# Side-chain changes in a minibinder against CsoR

A tyrosine near the C-terminus is the only aromatic residue in an otherwise aliphatic and polar, largely helical site on the copper-sensing transcriptional repressor CsoR from Pirellulaceae. The binder is an 86-residue design with three helices. All structures and binding outcomes here are computational predictions, and none comes from an assay.

Target sequence: MLSDEDKKKMTNRLRRVVGQVEAVGRMIEADNECVDILMQLSAATGALGKIGEIVLEDHLKASITKTLNNRDPADRQAEIEELIALLRKYADV

Starting binder: DEEEEEEEEEEEIDELIREVMKGARKAVKILKESDDLDEDVLEEVEELLEEAYKALRKIFKKSGVDDEELLAELAIQIVKVMLRLR

The predicted pose of the binder on its target:
Amino acid sequence: MLSDEDKKKMTNRLRRVVGQVEAVGRMIEADNECVDILMQLSAATGALGKIGEIVLEDHLKASITKTLNNRDPADRQAEIEELIALLRKYADV
Amino acid sequence: DEEEEEEEEEEEIDELIREVMKGARKAVKILKESDDLDEDVLEEVEELLEEAYKALRKIFKKSGVDDEELLAELAIQIVKVMLRLR
Repeated sequence: MLSDEDKKKMTNRLRRVVGQVEAVGRMIEADNECVDILMQLSAATGALGKIGEIVLEDHLKASITKTLNNRDPADRQAEIEELIALLRKYADV
Repeated sequence: DEEEEEEEEEEEIDELIREVMKGARKAVKILKESDDLDEDVLEEVEELLEEAYKALRKIFKKSGVDDEELLAELAIQIVKVMLRLR
């Protein structure tokens, strides 16, 4: 699904998030103020959300490209329904 | 030739998918920032869902997939997934 370049970019984003989470841990150990801890934690959460959006967008590109290359209209309809079912399953968890 | 046309179509599809994500992201922002879902908020969300739906329709129009309810459902599920990611 993801290219090798995109996998590396995603891994780099994840490494940054790990650093942000570790910083939250240090702030807690140092008794930093609640607001400062929450701001750092919120930044880490936002970064994870962005990674999730990139994964979703990549999955949509792959799924839609596969569907558009399918010559059978009935199979194209079914592939879109399967994509919807996959997304619904995640959204309901 | 055919290879050049395929590259141009692939770039167009990528841009349209980006438009789908943009519309969905805007709808998610409003849903997350609103304390209640009154009629004005829901109308704004519906307009943003329409943006995502129109991009999906452009993507699939050339392939003969024009089931409007199916594509609208896809737009809705993309927004729901993005809500969960936030």

Each mutant is built on the running best, initially the starting binder, and compared with it. Changes always refer to binder residues.

## E73R+L85A

E73R+L85A is predicted to weaken binding greatly. Both positions lie in helix 3. R73 trades the salt bridge to target R88 for one to target E81 and stays against I84. L85 covers target G52, E53 and Y90, whereas A85 only grazes G49. The lost nonpolar cover may matter, but the two changes are not separated. The starting binder is retained.

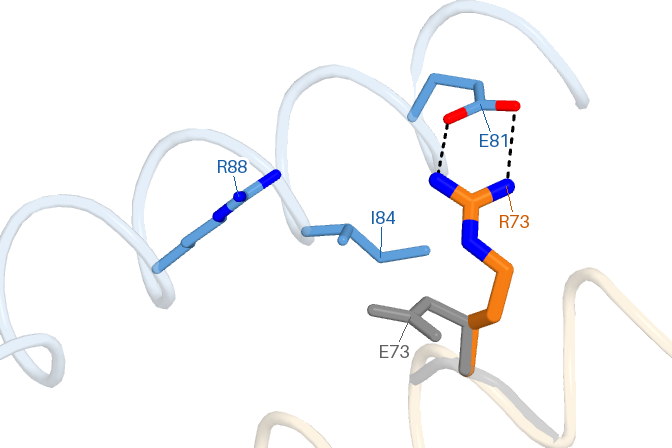
Binder E73R beside target E81, I84 and R88, with the old side chain gray, the new one orange and target residues blue. Here and below, any dashes link polar atoms that lie close in one sampled model; the text counts only contacts that most of the models share.

## L74I+M82T

There is reason to expect that L74I+M82T makes binding much weaker. In helix 3, I74 keeps target I84 but exchanges L83 for I80. M82 lies against target E53 and L56, which the shorter threonine scarcely reaches. Lost reach at 82 is a plausible cause, and both new residues are β-branched, which helices tend to disfavor. Neither change is kept.

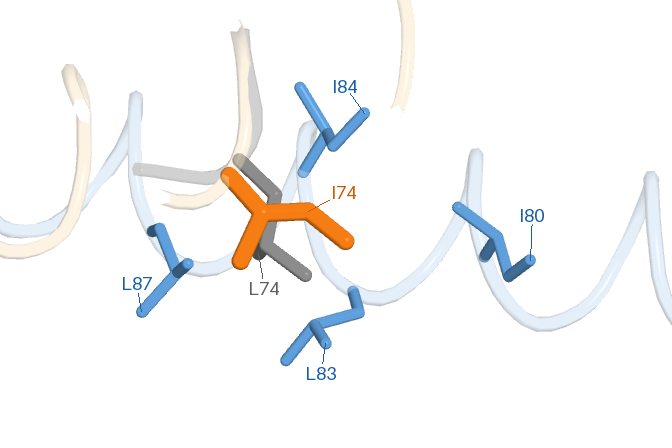
Binder L74I beside target I80, L83, I84 and L87.

## E10K+S63L

The predicted consequence of E10K+S63L is strengthened binding. In helix 1, E10 has no lasting target contact, while K10 rests against target T65. In helix 2, L63 keeps the serine's backbone hydrogen bond to target R76 and extends to I64, T67, L68 and I80, as binder F60 withdraws from I64 and T67. Leucine probably suits this largely nonpolar patch, although K10 may share the credit. This mutant becomes the running best.

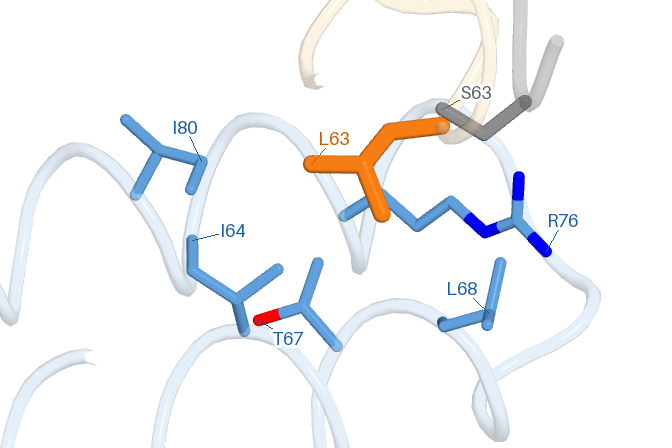
Binder S63L beside target I64, T67, L68, R76 and I80.

## D14N+L74A

Applied to this binder, D14N+L74A is predicted to be roughly neutral. N14 in helix 1 meets target K61 as the aspartate does. A74 in helix 3 keeps target I84 and gives up L83. That tolerance suggests that lost L83 contact does not explain the L74I+M82T result, leaving M82T or isoleucine's shape as likelier causes. The running best stands.

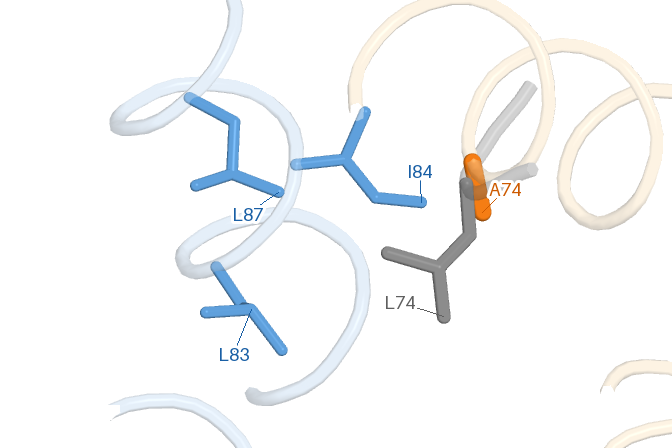
Binder L74A beside target L83, I84 and L87.

## I59E+K80V

Set against the running best, I59E+K80V is a far worse binder in the prediction. I59 in helix 2 contacts target I64, whereas E59 holds no stable contact, and binder L63 loses target T67 and I80. Position 80 in helix 3 only brushes target A91 with either side chain. A charge beside the nonpolar patch is the more apparent liability. The pair is discarded.

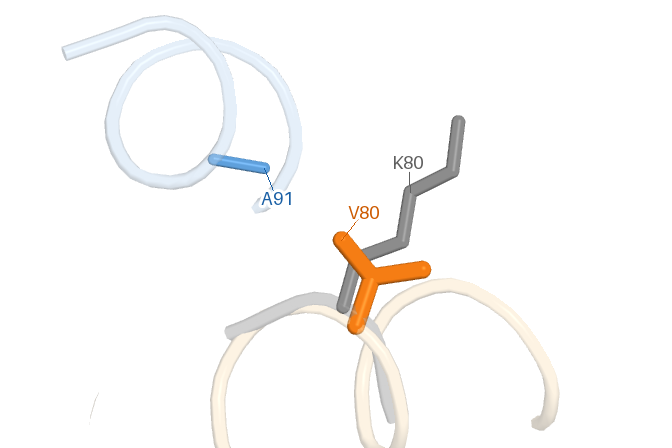
Binder K80V beside target A91.

## E6L+I13T

In comparison to the running best, the binder carrying E6L+I13T shows a gain in predicted affinity. Both changes are in helix 1. L6 lightly touches target L68, N69 and R71, where the glutamate has no regular partner. T13 keeps target I64 and adds L68, perhaps because its smaller size lets the helix settle differently. These modest shifts do not clearly explain the gain. This mutant becomes the running best.

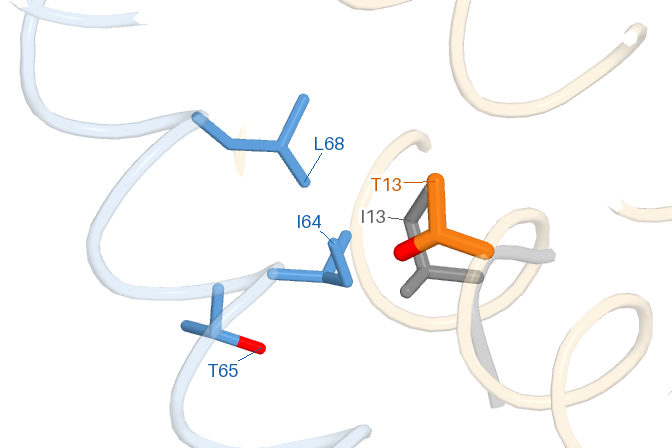
Binder I13T beside target I64, T65 and L68.

## I17M+M21L

I17M+M21L leaves predicted binding about as it is. In helix 1, M17 retains target L60 and K61 and adds I64. L21 keeps target E57 but exchanges E53 and L56 for L60. Both positions remain hydrophobic, which may be all this stretch requires. The changes are not carried forward.

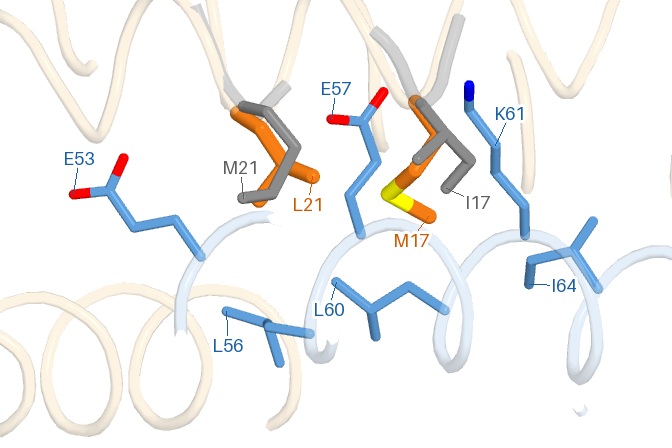
Binder I17M and M21L beside target E53, L56, E57, L60, K61 and I64.

## L63M+V81M

L63M+V81M can be expected to make binding weaker. M63 in helix 2 preserves most of the leucine's contacts, including the backbone hydrogen bond to target R76. M81 in helix 3 keeps target L56 and Y90 but loses L87, and binder R84 loses Y90 and its hydrogen bond to the target V93 backbone. The longer side chain at 81 may disturb this end of the interface. Both changes are dropped.

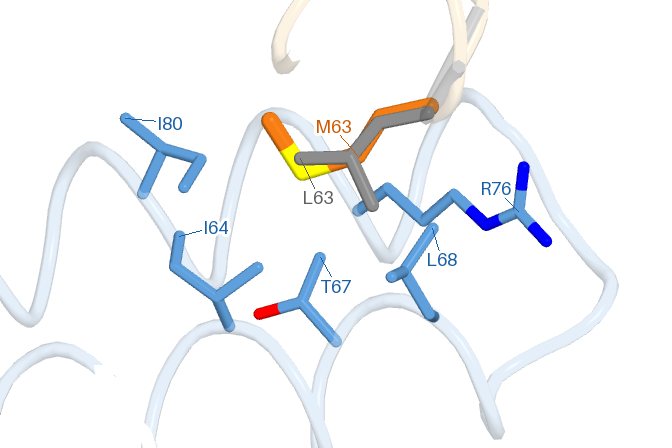
Binder L63M beside target I64, T67, L68, R76 and I80.

## V65Y+Q77D

Weakened binding is the computed consequence of V65Y+Q77D. In the loop after helix 2, Y65 leaves target R76 for Q77, I80 and I84, and binder D67 loses its hydrogen bond to target Q77. In helix 3, D77 forms a salt bridge with target R88 and meets A91 but releases L87. The new contacts apparently do not repay those displaced. The running best is unchanged.

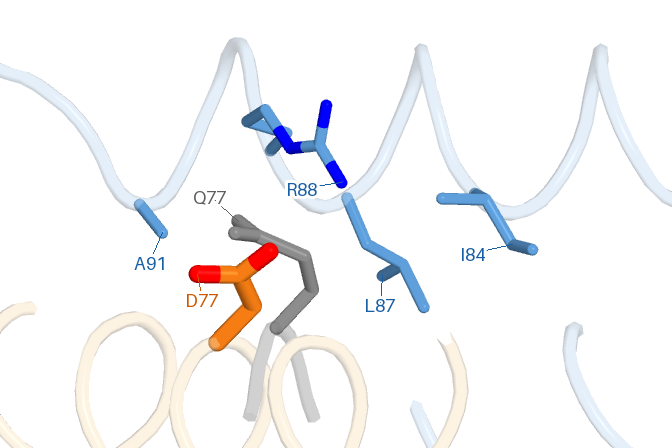
Binder Q77D beside target I84, L87, R88 and A91.

## E9V+K10H

E9V+K10H is predicted to be neither beneficial nor detrimental. In helix 1, V9 touches target L68 as the glutamate does. H10 keeps target T65, adds L68 and forms a hydrogen bond to N69. These additions bring no evident advantage, perhaps because polar groups at the rim bond equally well to water. Neither change is adopted.

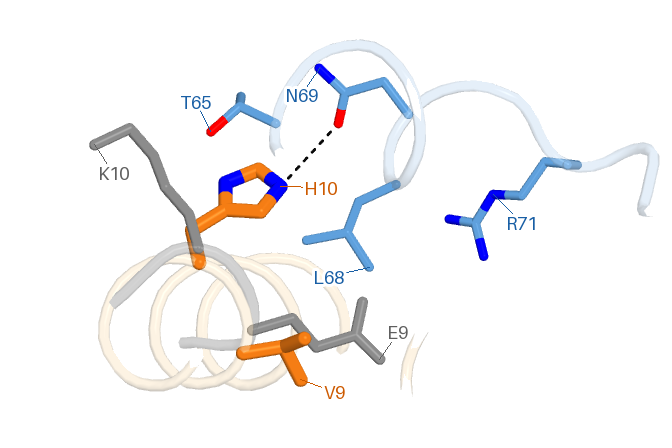
Binder K10H and E9V beside target T65, L68, N69 and R71.

## R18I+F60L

Modelled against the running best, R18I+F60L is about equivalent. In helix 1, I18 replaces a like-charge approach to target K61 with a nonpolar contact. In helix 2, L60 meets target I80 as the phenylalanine does, so an aromatic ring seems unnecessary. Binder D67 loses its hydrogen bond to target Q77. The running best remains.

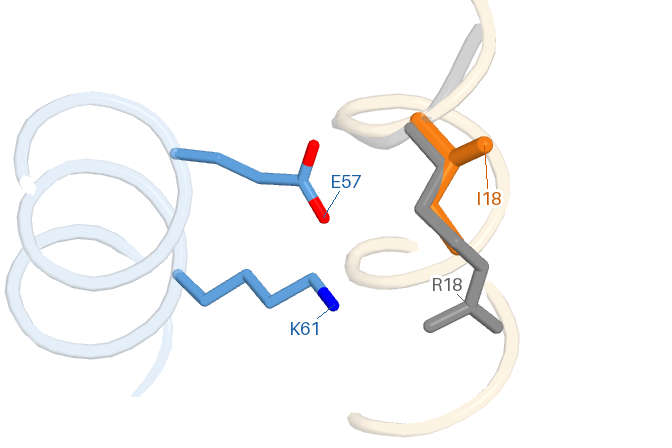
Binder R18I beside target E57 and K61.

## K10Q+V81D

The binder carrying K10Q+V81D shows a loss of predicted affinity relative to the running best. Q10 in helix 1 preserves the contact with target T65. V81 in helix 3 sits among target L56, L87 and Y90, of which D81 retains only L87. A carboxylate in this hydrophobic cluster is the likelier cause. The pair is rejected.

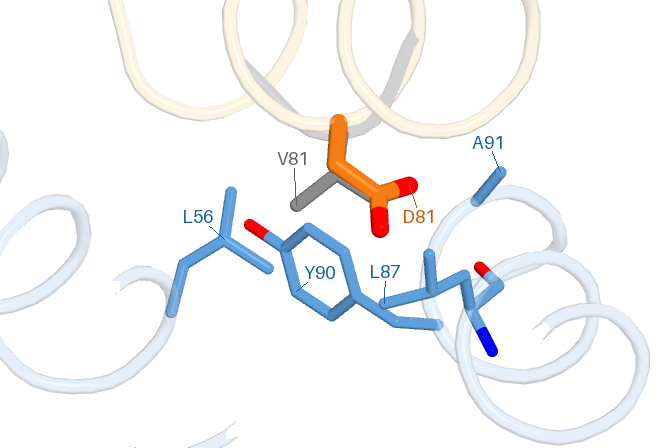
Binder V81D beside target L56, L87, Y90 and A91.

## F60Q+V81A

What F60Q+V81A does to predicted binding is weaken it sharply. Q60 in helix 2 loses target I80, and A81 in helix 3 reaches only target Y90, leaving L56 and L87. Each change removes nonpolar contact from a different part of the interface, so both may contribute. Neither is retained.

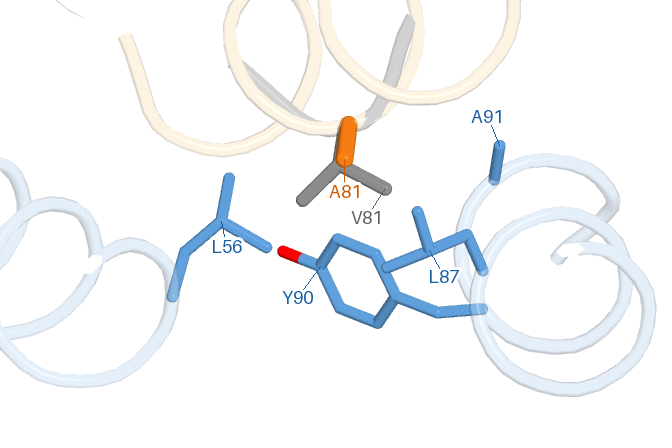
Binder V81A beside target L56, L87, Y90 and A91.

## L6V+I59V

With L6V+I59V, binding is expected to be neither stronger nor weaker. V6 in helix 1 still skims target N69 and R71, though no longer L68. V59 in helix 2 keeps target I64. Together with the glutamate mutant, this suggests that nonpolar character matters more than exact size at 59. The running best is kept.

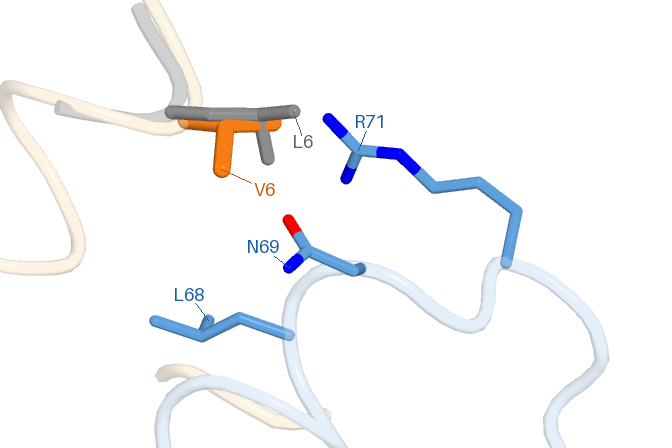
Binder L6V beside target L68, N69 and R71.

## D67L+L70W

The modelled consequence of D67L+L70W is weakened binding. Loop residue L67 touches target Q77 but cannot form the aspartate's hydrogen bond. W70 in helix 3 keeps target E81 and I84 while losing Q77 and I80. The bulky ring may fit poorly, or the loop may favor a polar residue. The mutant is set aside.

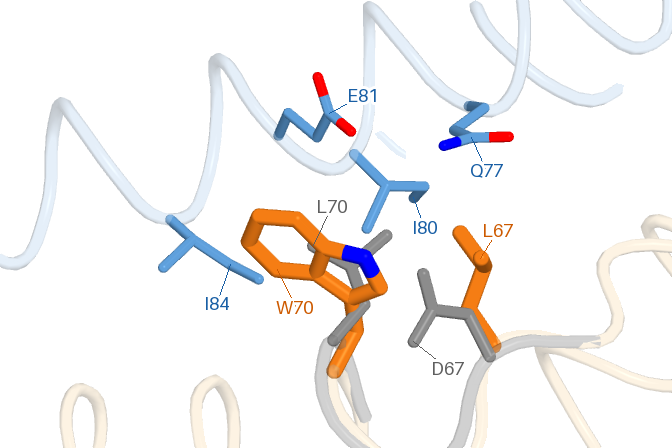
Binder L70W and D67L beside target Q77, I80, E81 and I84.

## D67E+L70V

For this binder, D67E+L70V is predicted to be essentially neutral. In the loop, E67 only grazes target Q77, and in helix 3, V70 retains just target I80. Since thinner contact is tolerated here, bulk at 70 or a lost charge at 67 better explains the preceding result. The changes are not kept.

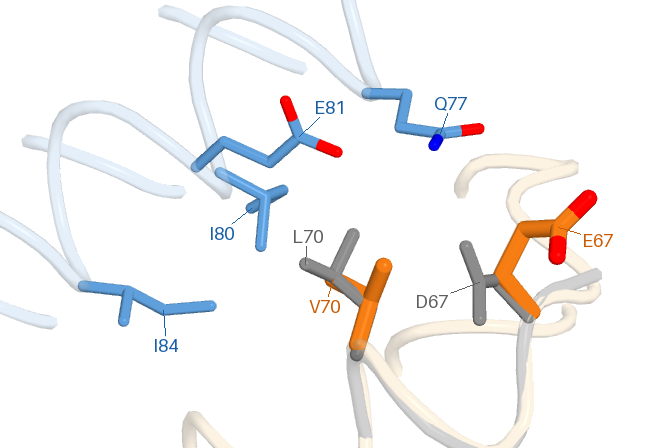
Binder L70V and D67E beside target Q77, I80, E81 and I84.

## L63Q+V81W

Next to the running best, L63Q+V81W is predicted to be far worse. No reliable bound arrangement emerges, so the new contacts are unknown. In helix 2, glutamine replaces the leucine lying against target T67, L68, R76 and I80. In helix 3, tryptophan replaces the valine among target L56, L87 and Y90. Polarity at 63 and crowding at 81 are both plausible causes. The pair is discarded.

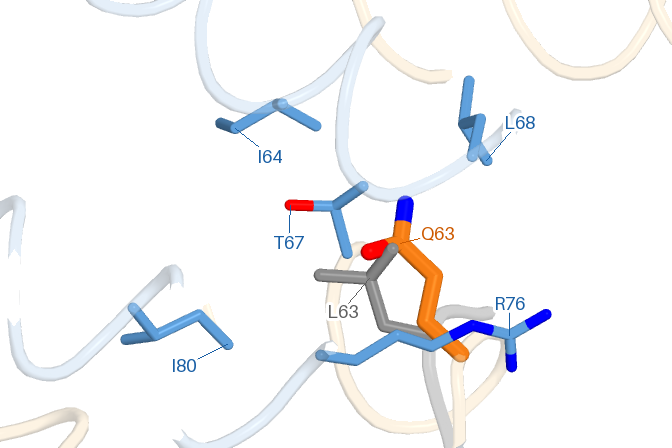
Binder L63Q beside target I64, T67, L68, R76 and I80.

## I17Q+G64D

Compared with the running best, I17Q+G64D brings a large loss of predicted affinity. The mutant cannot be placed on the target with confidence. Glutamine in helix 1 may be too polar to replace I17 against target L60 and K61. G64, only marginally touching target R76, may allow a loop conformation less accessible to aspartate. Neither change is carried forward.

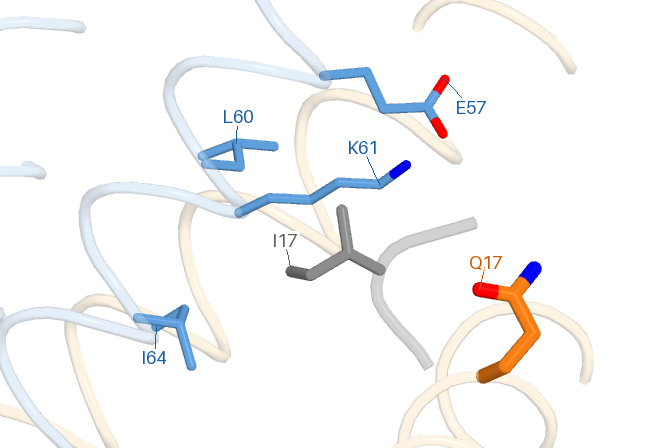
Binder I17Q, laid onto the earlier design's pose, beside target E57, L60, K61 and I64.

## R18L+L85V

R18L+L85V leaves computed binding much as it is. L18 in helix 1 lies against target E57 and K61, removing the like-charge pairing without evident benefit. V85 in helix 3 keeps target G52 but loses E53 and Y90. Those lost contacts alone therefore seem unlikely to explain the E73R+L85A result. The running best stands.

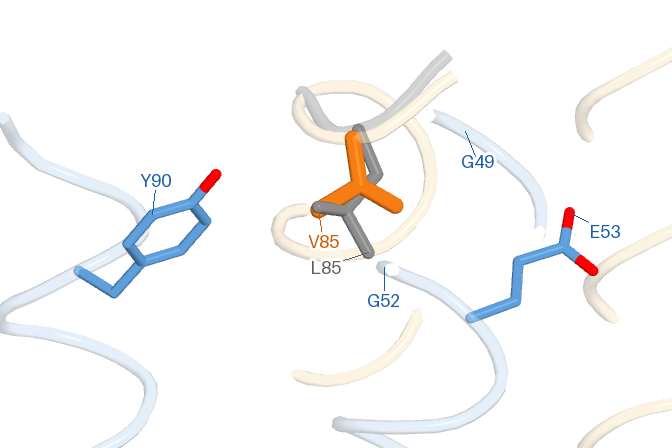
Binder L85V beside target G49, G52, E53 and Y90.

## The final design

The best design overall carries E6L+E10K+I13T+S63L. It is predicted to bind better than the starting binder, with a confidently modelled interface.

Final binder: DEEEELEEEKEETDELIREVMKGARKAVKILKESDDLDEDVLEEVEELLEEAYKALRKIFKKLGVDDEELLAELAIQIVKVMLRLR

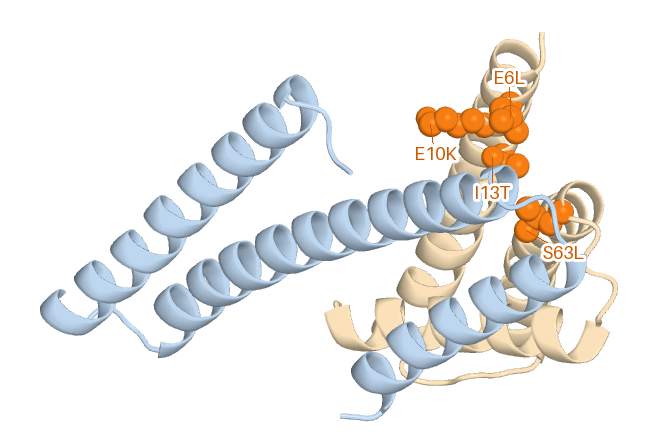
The final complex, with the target pale blue, the binder pale orange and side chains that differ from the start as orange spheres.

## What the predictions favor

Because every mutant pairs two changes, preferences at single positions are inferences. The predictions favor nonpolar side chains of moderate size over two hydrophobic regions of the target. Around target I64, L68 and I80, these are leucine at binder 63, isoleucine or valine at 59, and phenylalanine or leucine at 60. Around target L56, L60, L87 and Y90, they are valine at binder 81, methionine at 82, and isoleucine or methionine at 17. Position 81 appears especially selective, since every mutant replacing its valine has weaker predicted binding.

Along helix 1, the favored combination is leucine or valine at 6, lysine or histidine at 10 and threonine at 13, near target I64 to R71. The final design also retains salt bridges from binder R25 to target E53 and from binder E73 to target R88. Positions 9, 14 and 18 appear permissive, and valine at 70 or 85 and alanine at 74 are tolerated.

The predictions argue against polar or charged residues at binder 17, 59, 60, 63 and 81, bulky aromatics at 65, 70 and 81, and replacing the loop glycine with aspartate. An added salt bridge or hydrogen bond does not by itself signal better predicted binding.